Engineer: The target is a TonB C-terminal domain-containing protein from unclassified Candidatus Hydrogenedentes: MARTPVRAERSEAKIVERLPTELDVWGSLVQRKVERLWVVPGGIALDAEETTAEVSFVVDRDGNLVGDPIIIKHASDLRLGESGLRAILLAAPFPPLPESFARSQQRVVYGFSLHR

The starting nanobody, numbered sequentially along its chain, is: QVQLQESGGGLVQPGGSLRLSCAASGFTISLRVMGWFRQAPGKEREFVAASISLLGKTNYADSVKGRFTISTDNAKNTVYLQMNSLNSGDTAVYYCAAGSLRLLGNFRPENIDYWGQGTQVTVSS

Here is the predicted structure of the unmutated complex.
């Protein structure tokens, strides 16, 4: 019996690991940049109400990536995490960290989700 | 344990063609910059071609543009170098290389994480 893939009705890309409060504005700028660059994969089958991939990356004070972004949580369709990784690579360099922020680097965990 | 295994080298006459293969294990090539370098006797290892398949980008050394084509088969985790119109200047050991994704156009020998053992290409009449 042939089955038509269930298509996502909603997509969401957002920072999912809490950032220090000093980075609230910075985090919003990062999210706007990544959202504009994320190309949502078509044809991903949804076996549940939601499917999510997560990408971890580190940003230095100048907004450059430190090392490679890493997919730390895969959806069953590997294309979801890869699309998120692509968006992060294209979005770099990010806005610089605020001058008042004490650390020289910041880890970000970014979620890429599809919903029914 | 990461391995890069080249094959397809050999002896070819000027104007001939060869296709090199690089089978990767221990990592996924779509999540890396993959490429080829070559080293002639008495010379430094030089860049030939690179592919960032995740971004759909390729780069070539000027000396090989139009003659060589890098490609990938992600299902086989394998990178290829199609070499056409070969000449004596192409004689070298060819090395497969894998580097960090953040190297977006800075694919240099000092920045390579993994190297293959090399395969000899000899162009002679």
């Amino acid at each position: 019996m042939a089955r038509t893939p269930v298509r996502a009705e909603r997509s969401e890309a957002k920072i999912v690991e809490r950032l220090p409060t000093e980075l609230d504005v910075w985090g919003s700028l990062v999210q706007r940049k990544v959202e504009r660059l994320w190309v949502v994969p078509g044809g991903i089958a949804l076996d549940a109400e939601e499917t999510t991939a997560e990408v971890s990356f580190v940003v230095d004070r100048d907004g450059n990536l430190v090392g490679d972004p890493i997919i730390i949580k895969h959806a069953s369709d590997l294309r979801l995490g890869e699309s998120g990784l692509r968006a992060i690579l294209l979005a770099a360099p990010f806005p610089p960290l605020p001058e008042s922020f004490a650390r020289s680097q910041q880890r970000v965990v970014y979620g890429f989700s599809l919903h029914r | 344990q990461v391995q890069l295994q080249e094959s397809g080298g050999g002896l070819v006459q000027p104007g001939g063609s060869l296709r090199l293969s690089c089978a990767a294990s221990g990592f996924t090539i779509s999540l890396r910059v993959m490429g080829w370098f070559r080293q002639a006797p008495g010379k430094e290892r030089e860049f030939v071609a690179a592919s960032i398949s995740l971004l759909g980008k390729t780069n070539y050394a000027d000396s090989v543009k139009g003659r060589f084509t890098i490609s990938t088969d992600n299902a086989k985790n394998t990178v290829y170098l199609q070499m056409n119109s070969l000449n004596s200047g192409d004689t070298a050991v060819y090395y497969c290389a894998a580097g960090s994704l953040r190297l977006l156009g800075n694919f240099r020998p000092e920045n390579i994480d993994y190297w293959g053992q090399g395969t000899q290409v000899t162009v002679s009449s």

Analyst: All structures and binding changes here are computed predictions, not laboratory measurements.

Engineer: What do S30→H in the binder's CDR1 and L54→Q and L55→F in CDR2 do?

Analyst: Computed binding drops sharply. Originally, L54 rests against target E82, L85 and R86, and L55 against target R86 and L90. The mutant has no reliable placement, perhaps because that helix needs the leucines' nonpolar cover.

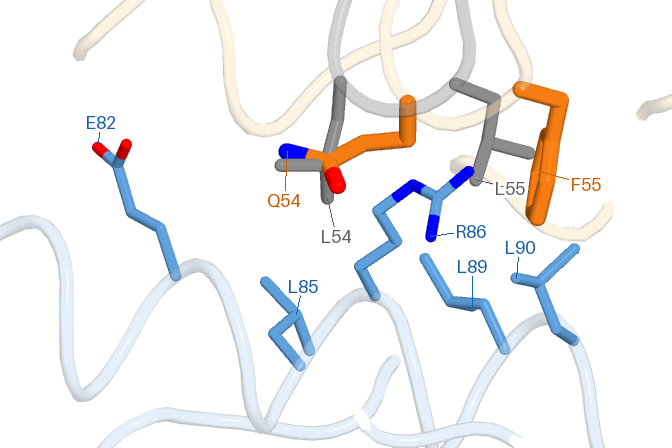
L54→Q and L55→F overlaid on the earlier pose, with old side chains gray, new ones orange, and target E82, L85, R86, L89 and L90 blue. These views use one predicted model apiece and draw its polar contacts as dashes; the text follows the consensus of the predictions, so the two can differ.

Engineer: How about L54→E with L101→M in CDR3?

Analyst: The pair is computed to be strongly unfavorable. L101's contacts with target D68, L85 and L89 give way to an uncertain pose. Glutamate at 54 may be repelled by target E82.

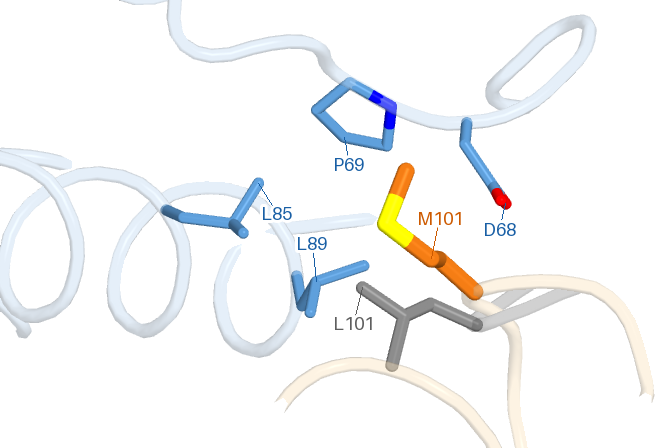
L101→M overlaid on the earlier pose, near target D68, L85 and L89.

Engineer: And L31→I, S100→A and L101→F?

Analyst: Computed binding is about level, so the starting design stays. In a shifted pose, I31 meets target D68 and L89, and F101 meets target L89 and L90. That packing may offset the hydrogen bonds to target D68 lost from binder positions 100 to 102.

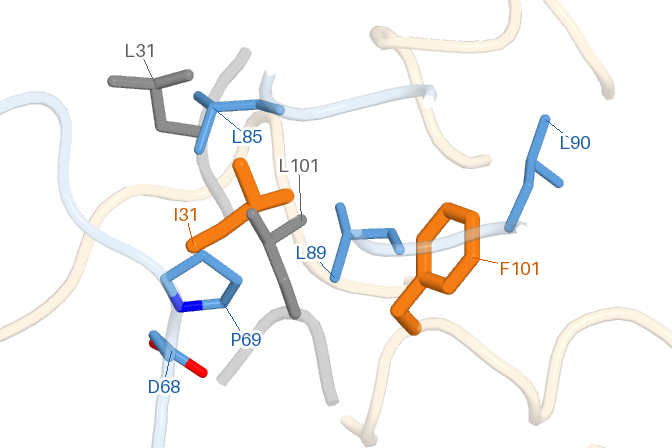
L31→I and L101→F with target D68, L85, L89 and L90.

Engineer: What about L54→W and L55→F?

Analyst: Computed binding falls steeply. Both leucines lie against the target helix, whereas the mutant cannot be placed with confidence. The aromatic rings may be too bulky there.

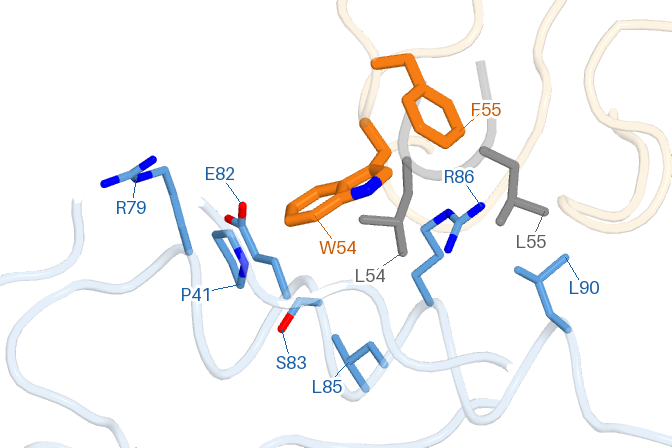
L54→W and L55→F with target E82, L85, R86 and L90.

Engineer: What comes of L55→Q with S100→L?

Analyst: Computed binding goes down. The new contacts are uncertain, but leucine cannot reproduce S100's side-chain hydrogen bond to target D68, and polar glutamine probably suits target L90 less well.

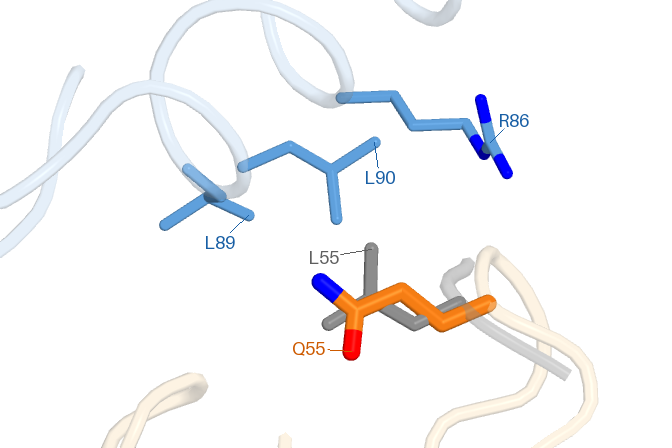
L55→Q overlaid on the earlier pose, near target R86, L89 and L90.

Engineer: And T28→S in CDR1 with G105→A in CDR3?

Analyst: Computed binding goes up, making this the current lead. Neither original residue keeps a target contact; S28 now grazes target E82, while A105 has no lasting partner. These contacts hardly explain the gain.

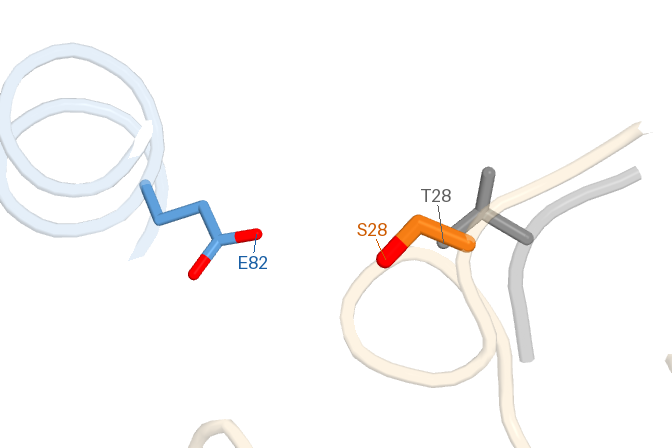
T28→S with target E82.

Engineer: On that background, what do S30→T and L101→I do?

Analyst: Computed binding is essentially unchanged, so neither is kept. Threonine preserves serine's hydroxyl and the hydrogen bond to target E82. I101 retains target D68 and L89 but loses L85, while binder R102 gains packing against target D68.

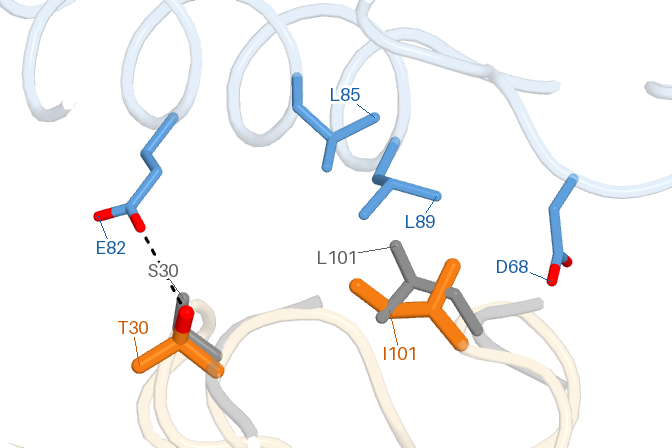
S30→T and L101→I with target D68, E82, L85 and L89.

Engineer: What about S30→G and L101→F?

Analyst: They are computed to be highly unfavorable. No dependable pose emerges. Glycine removes the hydroxyl available to target E82, and phenylalanine may fit poorly between target D68, L85 and L89, although an earlier design with a shifted pose tolerates it.

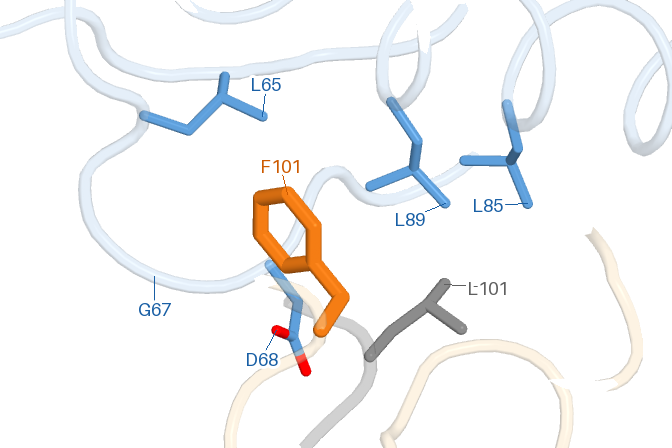
L101→F with target D68, L85 and L89.

Engineer: And S30→T and L101→I together with L103→G?

Analyst: This is computed to be favorable and becomes the current lead. T30 still bonds to target E82, and I101 lies against target D68 and L89. Binder I101 and R102 lose their backbone bonds to D68, but R102 now leans on it and hydrogen-bonds to the backbone of target G67.

Since the first two mutations are neutral as a pair, L103→G appears to make the difference. Position 103 has no persistent target contact either way, so glycine's flexibility may let CDR3 settle differently.

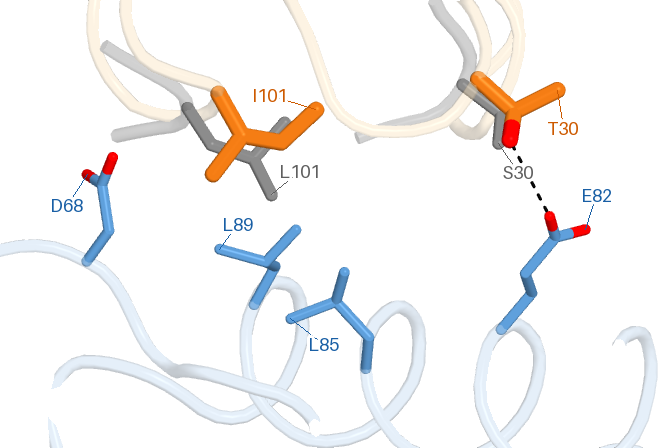
S30→T and L101→I beside target D68, E82, L85 and L89.

Engineer: How do S100→E and I101→V fare?

Analyst: Computed binding plunges. The mutant's placement is unclear, but glutamate puts a negative charge where serine bonds to acidic target D68, suggesting repulsion. Valine also offers target L89 less surface than isoleucine does.

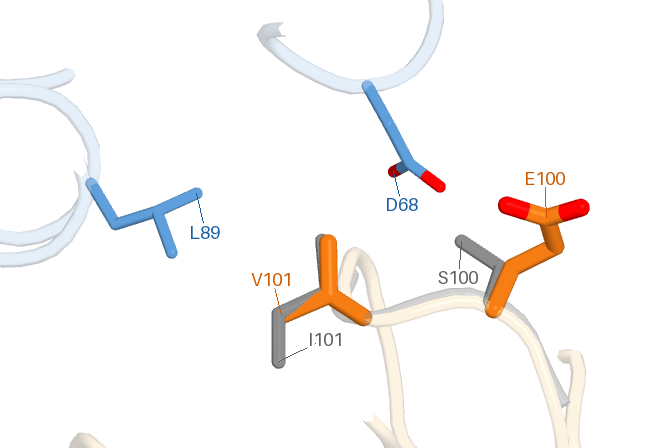
S100→E and I101→V with target D68 and L89.

Engineer: What about V33→T in CDR1 and S53→W in CDR2?

Analyst: Computed binding rises greatly, and both join the current lead. Neither original residue holds a target contact, and of the replacements only W53 brushes target E82. Elsewhere, binder L31 gains nonpolar contact with target I71. The benefit may come indirectly through loop positioning, and neither mutation can be credited alone.

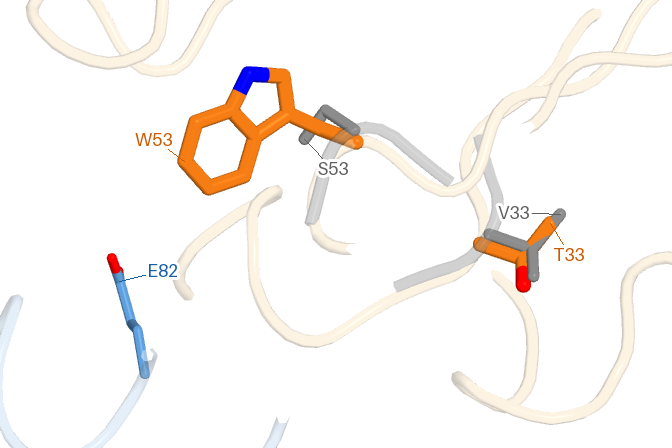
V33→T and S53→W with target E82.

Engineer: And L54→I with R102→G?

Analyst: That is computed to be very unfavorable. In the current lead, R102 hydrogen-bonds to the backbones of target L65 and G67 and lies along target L65, D68, P69 and L89. Glycine merely skims D68. I54 keeps target E82 and L85 and makes a backbone bond to target R86.

Binder I101 regains its backbone bond to target D68, but S100's bond and L31's packing disappear. Losing arginine's long, hydrogen-donating side chain is a plausible cause, though it is not isolated here.

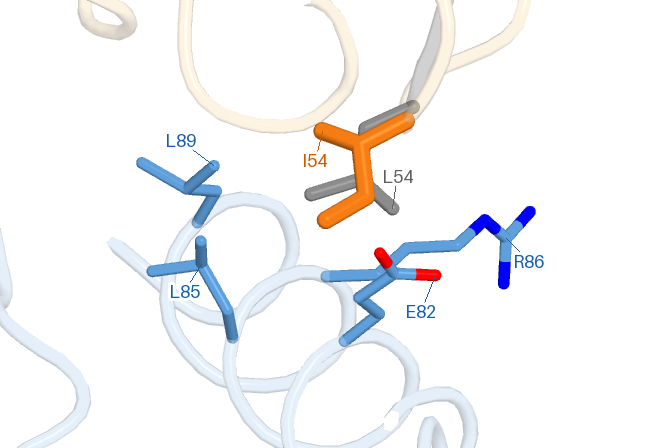
L54→I with target E82, L85, R86 and L89.

Engineer: What happens with L54→V and L55→Q?

Analyst: Computed binding goes far down. The leucines together cover target E82, L85, R86, L89 and L90, while the mutant finds no convincing pose. A shorter side chain beside a polar one probably covers this helix poorly.

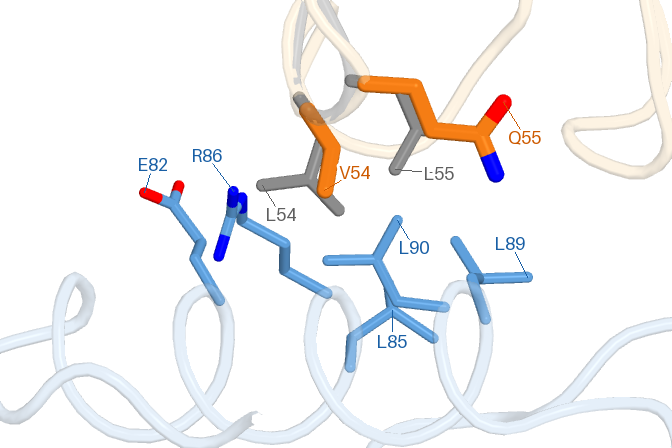
L54→V and L55→Q overlaid on the earlier pose, near target E82, L85, R86, L89 and L90.

Engineer: How about T30→H, W53→R and S100→N?

Analyst: The result is a large fall in computed binding. H30 keeps the bond to target E82, R53 loses tryptophan's light touch there, and N100 no longer bonds to target D68. Binder R102 gains a salt bridge to D68 but leaves target L65, and binder L31 leaves target I71. The new charge pair apparently cannot compensate.

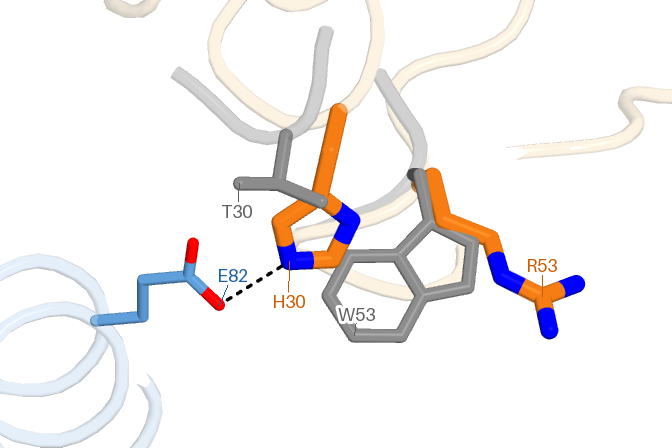
T30→H and W53→R with target E82.

Engineer: And S28→N, L54→Y and I101→F?

Analyst: Together they are computed to be strongly unfavorable. The new contacts are unresolved. S28 only grazes target E82, so crowding by the rings, where L54 meets the helix and I101 meets target D68 and L89, seems the likelier cause.

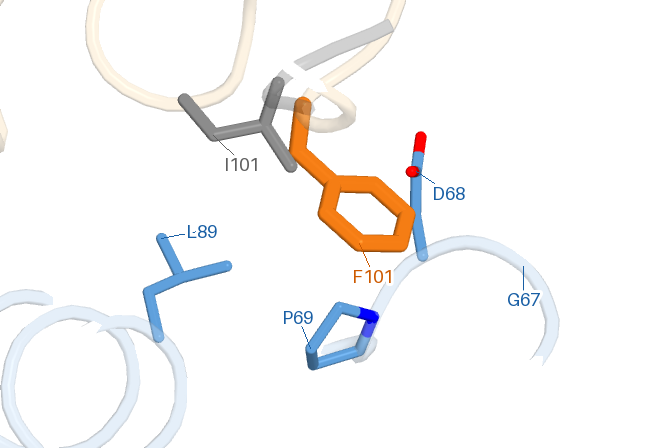
I101→F overlaid on the earlier pose, near target G67, D68, P69 and L89.

Engineer: What do S100→T and R102→I give?

Analyst: Computed binding declines. T100 touches target D68 without serine's hydrogen bond. I102 sits against target G67 and D68, and both it and binder I101 make backbone bonds to D68. These may only partly replace arginine's wider reach to target L65, P69 and L89.

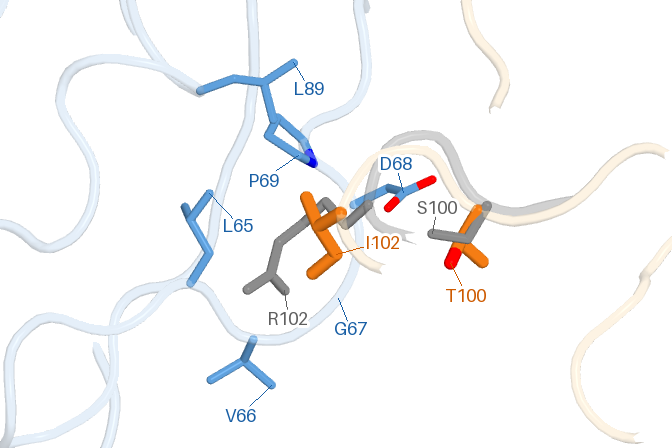
S100→T and R102→I with target L65, G67, D68, P69 and L89.

Engineer: What about W53→Y, I101→H and R102→V?

Analyst: Computed binding drops heavily. The pose is too uncertain to assign contacts. W53 has little direct contact to lose, but histidine is a more polar neighbor for target L89, and valine cannot supply arginine's side-chain bonds to the target loop.

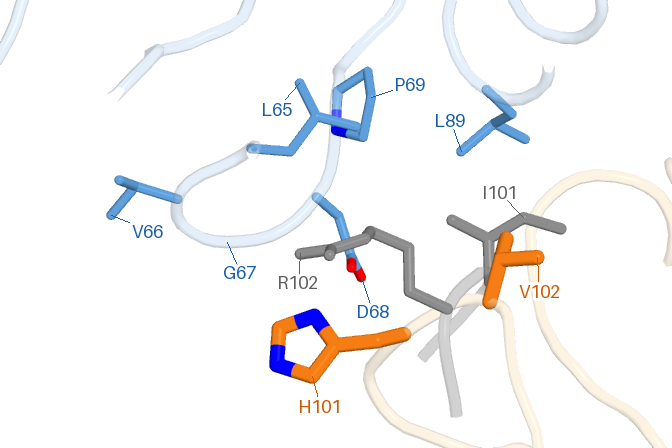
I101→H and R102→V overlaid on the earlier pose, near target L65, G67, D68, P69 and L89.

Engineer: Which design comes out best overall?

Analyst: The one carrying T28→S, S30→T, V33→T, S53→W, L101→I, L103→G and G105→A. Its modelled interface is confident, and its computed binding is far above the starting design's: QVQLQESGGGLVQPGGSLRLSCAASGFSITLRTMGWFRQAPGKEREFVAASIWLLGKTNYADSVKGRFTISTDNAKNTVYLQMNSLNSGDTAVYYCAAGSIRGLANFRPENIDYWGQGTQVTVSS

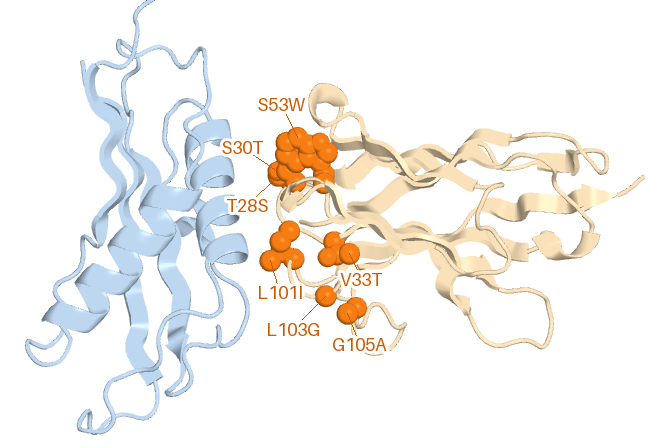
The final complex, with the target pale blue, the binder pale orange and side chains that differ from the start as orange spheres.

Engineer: What does this target want from a binder?

Analyst: The predictions favor medium-sized aliphatic side chains along the target helix: binder L54 against E82, L85 and R86, binder L55 against L89 and L90, and binder I101 against L89 and the loop's D68. Binder L31 adds contact with target I71. Small hydroxyl residues suit the target's acids, with binder T30 bonding to E82 and binder S100 to D68, while binder R102 reaches the target backbone at L65 and G67. Binder G103 and the T33 and W53 pair are also favored, perhaps for shaping the loops.

The predictions disfavor aromatic, polar or shorter replacements for binder leucines 54 and 55, acids facing target D68 or E82, larger residues at binder position 100, and removal of R102. Each of those cautions comes from combined mutations, so individual contributions remain inferred.